Q: A tyrosine on the target, RNA polymerase subunit sigma-24 from Flavobacteriaceae, lies among leucines and charged side chains, facing a three-helix minibinder.

The target sequence is MNENNIVERIKQNDTAIIKKIYVENKLAFFKLANRYAIPNEVALDIYQDSIVALVENARKNSIDNLKSSISTYFIGIGKFMIFNYLKTKKSVNLSELEEIETIEDFTTNNDLLNERELLLKNAYEKLGEQCQKILNLFYFENKKLEEIQVILKYENKDVLKSQKSRCISHLKKSLNPKK

The starting binder is DKAFEIYWKIEYDELKEEGRDDLAEQLKQFVSMYLFVARALRNGTAPDVEDAEEFKKELRVKIFKFLEKIEQ

Here is the predicted structure of the unmutated complex.
């Protein structure tokens, strides 16, 4: 079977297949970890421990006749380690947490997302071209003020810094009409 | 999407300036996962596109809810 071939490559420490498994499953694992409120830094540690456990289990011949895919087995290891982390770190009802998060996200998310998205889109569009350029270069393109000064031909950095502050204030006032 | 990225970065900087590092790191955690998923979708490395799109939407909602609670 193709899965037995993959297991054999793992036993031989084939870094290409191990890296492929690691990369392919990272999104699914981090989605799982997020649903259990695992901090990203901890989730990464658990994920790395999970790949080590996969290799160890392969070398112990514990997964020679898998009835599932390697990825399914690997994610299962990750889920087991998340449960162990939660048991030792926090007293958390996993069933209640999952149920609450799912229900609240569905019923509240659509309305909240639409309202905030519209406010944000409108606020940004109302900024005017110069503010949009400054904020885009600084926050989206991660340019330093010195670089932006040259690009936008500002006379000095202090003038640019003051304009950026006014742009941010304008954006936030548009997002918070009560103030 | 550009407006969203600019907005959360502005809020992150303000939290750090106000000395609210625990909230800033919590925001950064949600956003870094959002950006990871967005990159996976953009680069075609998401193994299940529908699941990844749903996860991206869930993360965006959590970020908006978090920012709303900070305002309270």
């Amino acid at each position: 079977m193709n899965e037995n071939n993959i297991v054999e490559r793992i036993k031989q420490n084939d870094t290409a297949i191990i890296k492929k498994i690691y990369v392919e499953n990272k999104l699914a694992f981090f989605k799982l970890a997020n649903r259990y409120a695992i901090p990203n830094e901890v989730a990464l540690d658990i994920y790395q421990d999970s790949i080590v456990a996969l290799v160890e289990n392969a070398r112990k011949n514990s997964i020679d006749n898998l009835k599932s895919s390697i990825s399914t087995y690997f994610i299962g290891i990750g889920k087991f380690m998340i449960f162990n982390y939660l048991k030792t770190k926090k007293s958390v009802n996993l069933s209640e947490l999952e149920e609450i998060e799912t229900i609240e996200d569905f019923t509240t998310n659509n309305d909240l997302l639409n309202e905030r998205e519209l406010l944000l889109k409108n606020a940004y569009e109302k900024l005017g071209e110069q503010c949009q350029k400054i904020l885009n270069l600084f926050y989206f393109e991660n340019k330093k003020l010195e670089e932006i000064q040259v690009i936008l031909k500002y006379e000095n950095k202090d003038v640019l810094k003051s304009q950026k502050s006014r742009c941010i204030s304008h954006l936030k006032k548009s997002l918070n009409p009560k103030k | 999407d550009k407006a969203f990225e600019i907005y959360w970065k502005i809020e992150y900087d303000e939290l750090k300036e106000e000395g609210r590092d625990d909230l800033a790191e919590q925001l950064k955690q949600f956003v870094s996962m959002y950006l990871f998923v967005a990159r996976a979708l953009r680069n075609g490395t998401a193994p299940d596109v529908e699941d990844a799109e749903e996860f991206k939407k869930e993360l965006r909602v959590k970020i908006f809810k978090f920012l709303e609670k900070i305002e309270q």

How do they meet?

A: Binder helix 1 lies against that tyrosine, target Tyr139, helix 2 near target Leu27 and Asn40, and helix 3 along target Lys31 and Leu113. All structures here are modeled, so every binding effect is a prediction. Variants are compared with the template, the best design so far.

Q: Is editing binder Asp13 to Glu and Glu54 to Arg deleterious to binding?

A: No, it is predicted to be about neutral, so the template stays. Asp13 only grazes target Tyr139, while the longer Glu hydrogen-bonds to it and pairs with target Lys164. Position 54 loses its faint contact with target Lys31 and Arg35, and helix 2 sheds some packing as the binder shifts. Gains and losses may cancel.

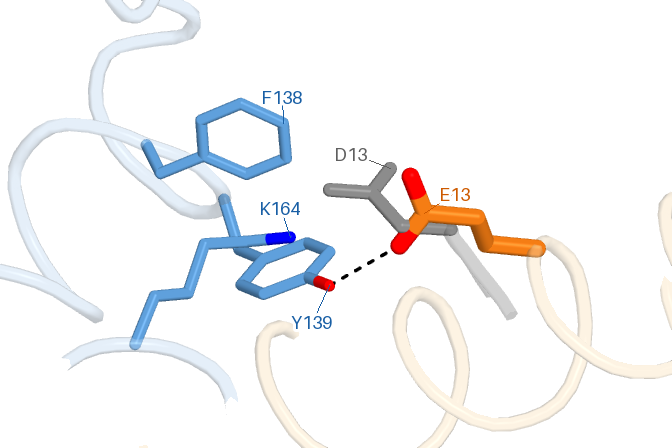
Asp13 to Glu near target Phe138, Tyr139 and Lys164, with the old side chain gray, the new one orange and target residues blue. Dashes in these pictures mark polar contacts in a single prediction; the text counts only contacts that most of the models share.

Q: Consider binder Ile10 to Phe with Gln29 to Met. Does that raise, lower or preserve binding?

A: It lowers predicted binding sharply, leaving no reliable pose. In the template, Ile10 rests on target Tyr139 and Ile168, and Gln29 hydrogen-bonds to the backbone of target Ile38. A ring may crowd the first site, and Met lacks the amide suited to the second.

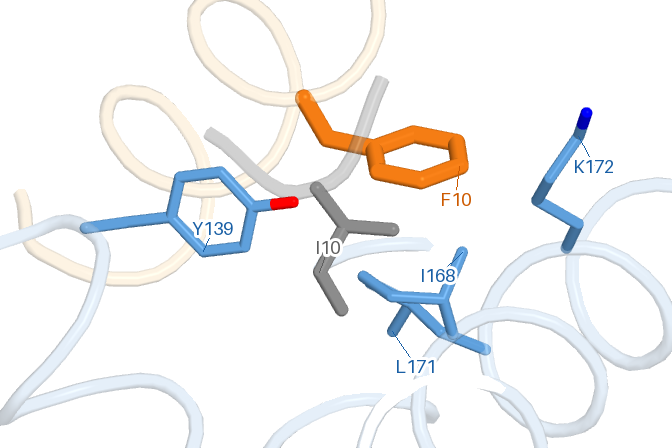
Ile10 to Phe, with target Tyr139, Ile168, Leu171 and Lys172.

Q: What would you expect from binder Phe36 to Tyr and Val61 to Leu?

A: Expect stronger binding; this becomes the template. Leu61 keeps valine's contacts with target Asn109 and Leu113 and also reaches Leu112. Tyr36 gives up phenylalanine's packing on target Lys26 and Leu27. Fuller nonpolar contact at 61 is a plausible cause, though neither edit is tested alone.

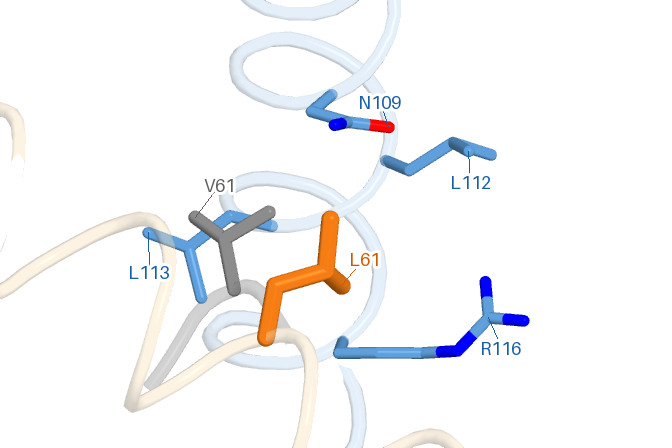
Val61 to Leu, with target Asn109, Leu112, Leu113 and Arg116.

Q: Are binder Tyr36 to Ile and Phe64 to Ala deleterious?

A: Yes, severely so in the prediction. Phe64 spans target Leu113, Arg116, Glu117 and Leu120, whereas Ala only brushes the first two, and neighboring binder Lys57 and Arg60 lose packing too. Ile36 just grazes target Leu27, where Tyr had no stable contact, so the missing ring at 64 seems the likelier cause.

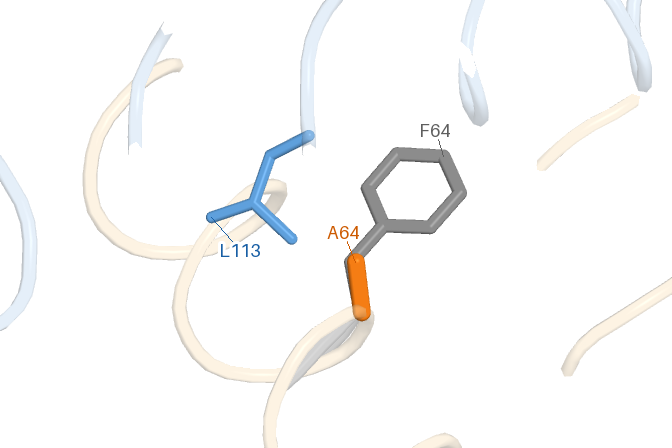
Phe64 to Ala beside target Leu113, with the old binder laid onto the new pose.

Q: Take binder Ile6 to Asp with Arg60 to Asn. Does binding rise, fall or hold?

A: Predicted binding falls steeply, and no dependable pose emerges. Ile6 sits among target Tyr124, Leu135, Tyr139 and Phe140, where burying a charge should be costly. Asn60 also lacks the charge that pairs Arg with target Glu117.

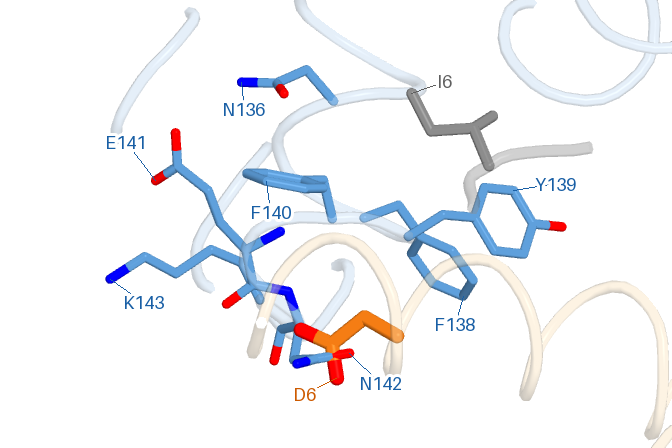
Ile6 to Asp near target Asn136, Tyr139 and Phe140, with the variant laid onto the earlier pose.

Q: What should happen with binder Ile10 to Trp and Lys57 to Val?

A: Expect much weaker binding, without a trustworthy pose. Trp may be too bulky for isoleucine's place against target Tyr139 and Ile168, echoing Phe. Val may also be too short to reach target Leu113 as Lys57 does.

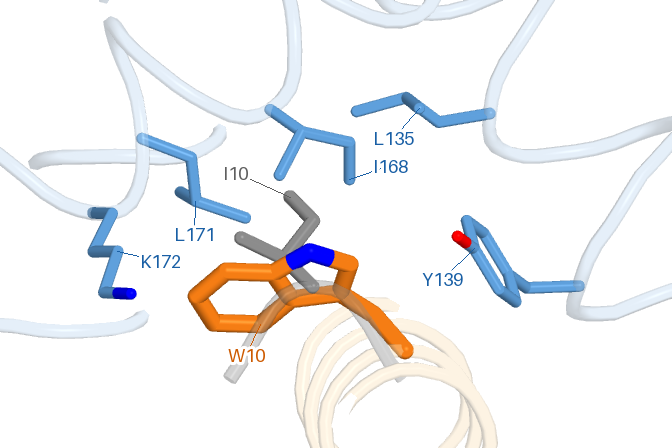
Ile10 to Trp, with target Leu135, Tyr139, Ile168, Leu171 and Lys172.

Q: Do binder Glu14 to Ile and Glu68 to Lys harm binding?

A: Yes, the predicted harm is large, and the binder finds no convincing placement. Glu14 pairs with target Lys172, and Glu68 with target Arg116. The edits remove both acids and put a positive charge near that arginine, which could repel it.

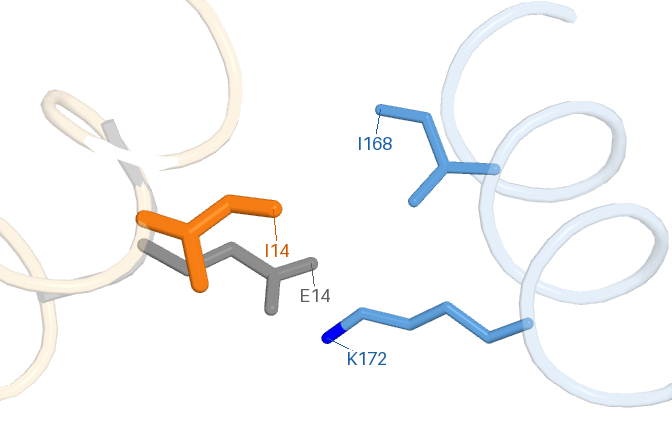
Glu14 to Ile near target Ile168 and Lys172, with the variant laid onto the earlier pose.

Q: Consider binder Arg60 to Lys with Glu68 to Tyr. Is binding raised, lowered or preserved?

A: Raised, by prediction, and both edits enter the template. Like Arg, Lys60 lies against target Leu113 and pairs with Glu117. Tyr68 gives up the salt bridge to target Arg116 and only skims it, while binder Glu71 gains a hydrogen bond to target Asn176. These contacts do not clearly explain the gain.

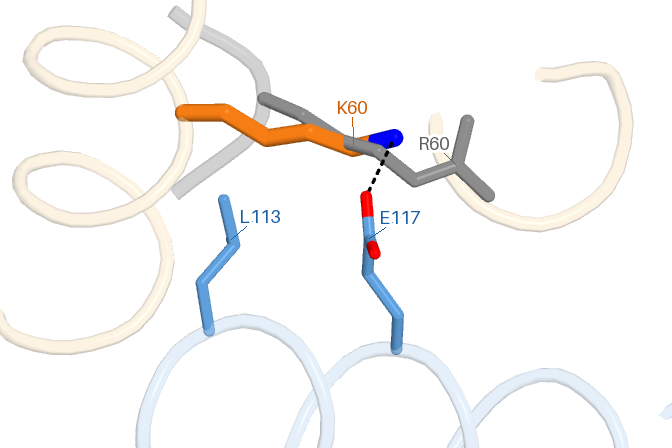
Arg60 to Lys, with target Leu113 and Glu117.

Q: What would you expect from binder Glu54 to Met and Phe64 to Leu?

A: Expect weaker binding. In this template Glu54 forms salt bridges with target Lys31 and Arg35, and Met makes no lasting contact. Leu64 retains only target Glu117 of the ring's four partners, suggesting that nonpolar character alone is insufficient there.

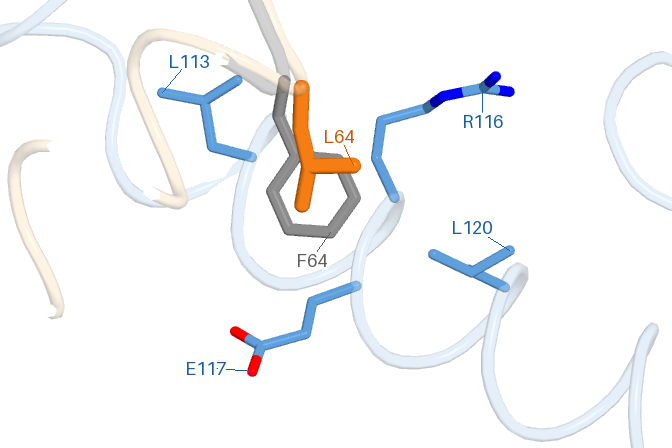
Phe64 to Leu, with target Leu113, Arg116, Glu117 and Leu120.

Q: Is combining binder Glu54 to Trp with Phe64 to Met deleterious?

A: Yes, predicted binding is far weaker. The binder shifts, and Trp54 lands on target Lys19 and Tyr22, without glutamate's salt bridges. Met64 keeps only target Arg116. Like Ala and Leu, it seems unable to replace the broad aromatic face.

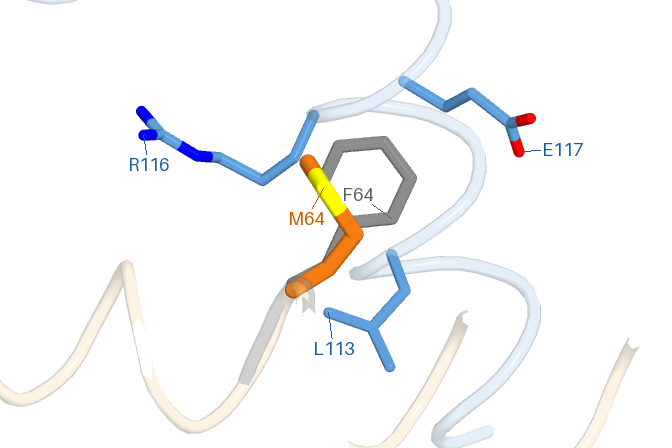
Phe64 to Met near target Leu113, Arg116 and Glu117, with the old binder laid onto the new pose.

Q: Take binder Lys2 to Arg with Asp51 to Val. Does binding rise, fall or hold?

A: It is predicted to fall. Arg2 reproduces lysine's contacts with target Asn136 and Phe140. Val51 loses the salt bridge to target Lys31 and meets target Phe83 in a shifted pose, so the lost acid is the stronger suspect.

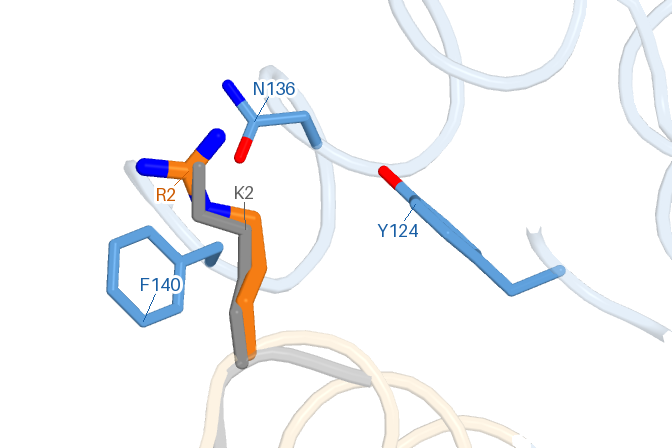
Lys2 to Arg near target Tyr124, Asn136 and Phe140, with the old binder laid onto the new pose.

Q: What should follow from binder Glu11 to Gln and Phe55 to Leu?

A: Expect weaker binding. Uncharged Gln11 loses the salt bridge to target Lys172. Phe55 lies on target Phe30, Lys31 and Asn34, but Leu meets the target's Tyr36 instead, as the binder moves and its Glu54 loses both salt bridges. The ring may help hold helix 3 in place.

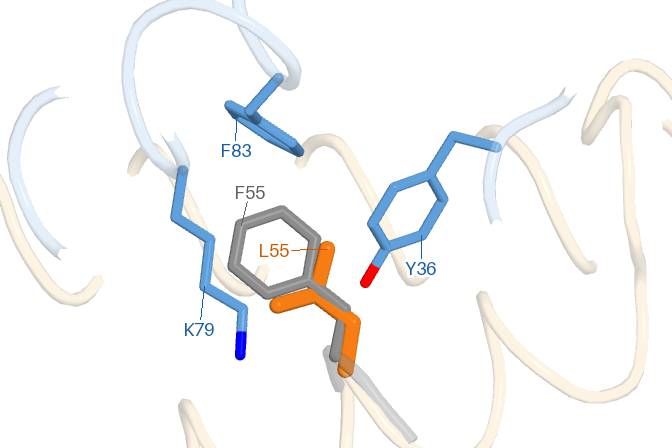
Phe55 to Leu near target Tyr36, Lys79 and Phe83, with the old binder laid onto the new pose.

Q: Are binder Leu61 to Phe and Gln72 to Asp deleterious?

A: Yes, strongly, according to the prediction. Phe61 keeps target Leu113 but trades Leu112 for Thr108, and binder Ala3 and Phe4 come off target Leu120. The terminal position 72 has little contact either way, so an oversized ring at 61 is the likelier explanation.

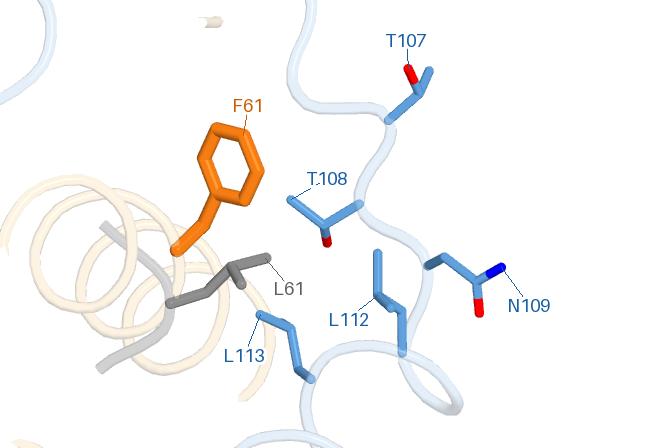
Leu61 to Phe, with target Thr108, Asn109, Leu112 and Leu113.

Q: Consider binder Lys9 to Glu with Glu54 to Lys. Does that raise, lower or preserve binding?

A: It lowers predicted binding. Glu9 still touches target Tyr139 but loses lysine's hydrogen bond to its backbone. Lys54 forfeits the salt bridges to target Lys31 and Arg35. Repulsion is plausible, although the Arg54 variant is about neutral on the starting design, where those bridges are absent.

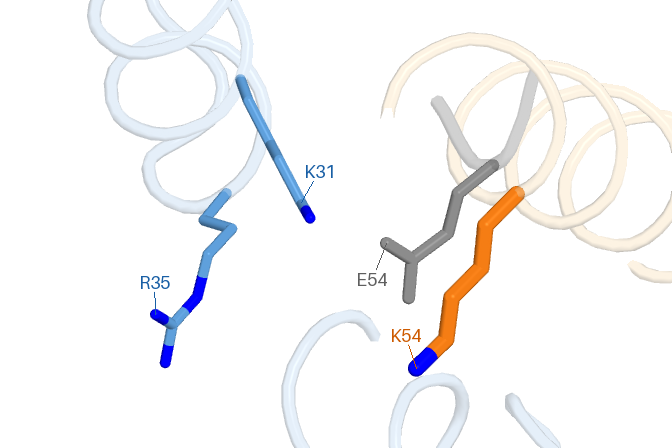
Glu54 to Lys, with target Lys31 and Arg35.

Q: What would you expect from binder Ala3 to Ile and Tyr68 to Glu?

A: Expect stronger binding, and both edits are kept. Ile3 holds alanine's contacts with target Leu120 and Tyr124 and adds Lys121. Glu68 restores the salt bridge to target Arg116, though binder Glu71 loses its bond to target Asn176. Extra packing and charge pairing may both contribute.

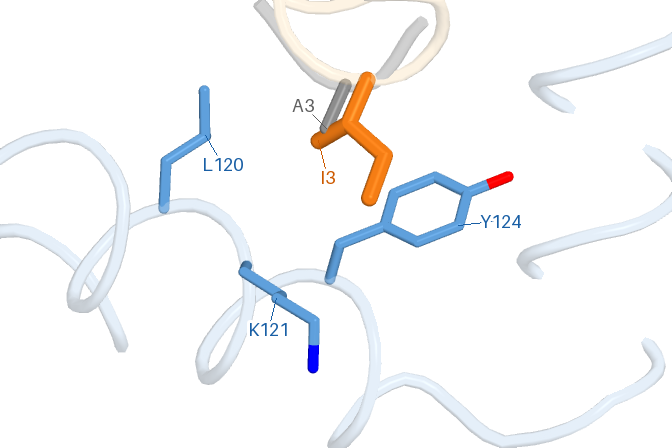
Ala3 to Ile, with target Leu120, Lys121 and Tyr124.

Q: Which design is best overall?

A: That last variant, which carries Ile3, Tyr36, Lys60 and Leu61. It is predicted to bind far better than the start, with a confidently modeled interface.

Its sequence is DKIFEIYWKIEYDELKEEGRDDLAEQLKQFVSMYLYVARALRNGTAPDVEDAEEFKKELKLKIFKFLEKIEQ

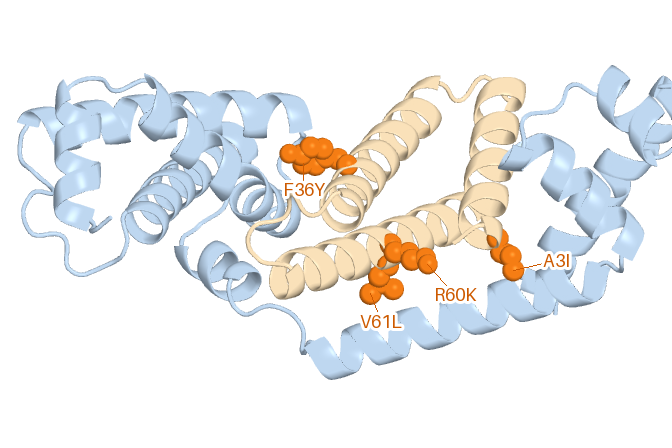
The final complex, with the target pale blue, the binder pale orange and side chains that differ from the start as orange spheres.

Q: What does this target want from a binder?

A: The predictions favor well-fitted nonpolar side chains, though paired edits leave individual contributions uncertain. On helix 1, that means Ile3 against target Leu120, and Ile6 and Ile10 around target Tyr139. On helix 3, it means Phe55 on target Phe30, Leu61 on target Leu112 and Leu113, and Phe64 spanning target Leu113 to Leu120.

Around these, they favor complementary charges: binder Glu11 and Glu14 for target Lys172, Asp51 and Glu54 for target Lys31, Glu58 for target Arg35, and Lys60 for target Glu117. Binder Glu68 suits target Arg116, but appears replaceable by Tyr.

They disfavor rings at binder positions 10 and 61, a charge at 6, losing the rings at 55 and 64, and removing the acids that pair with target Lys31 and Lys172.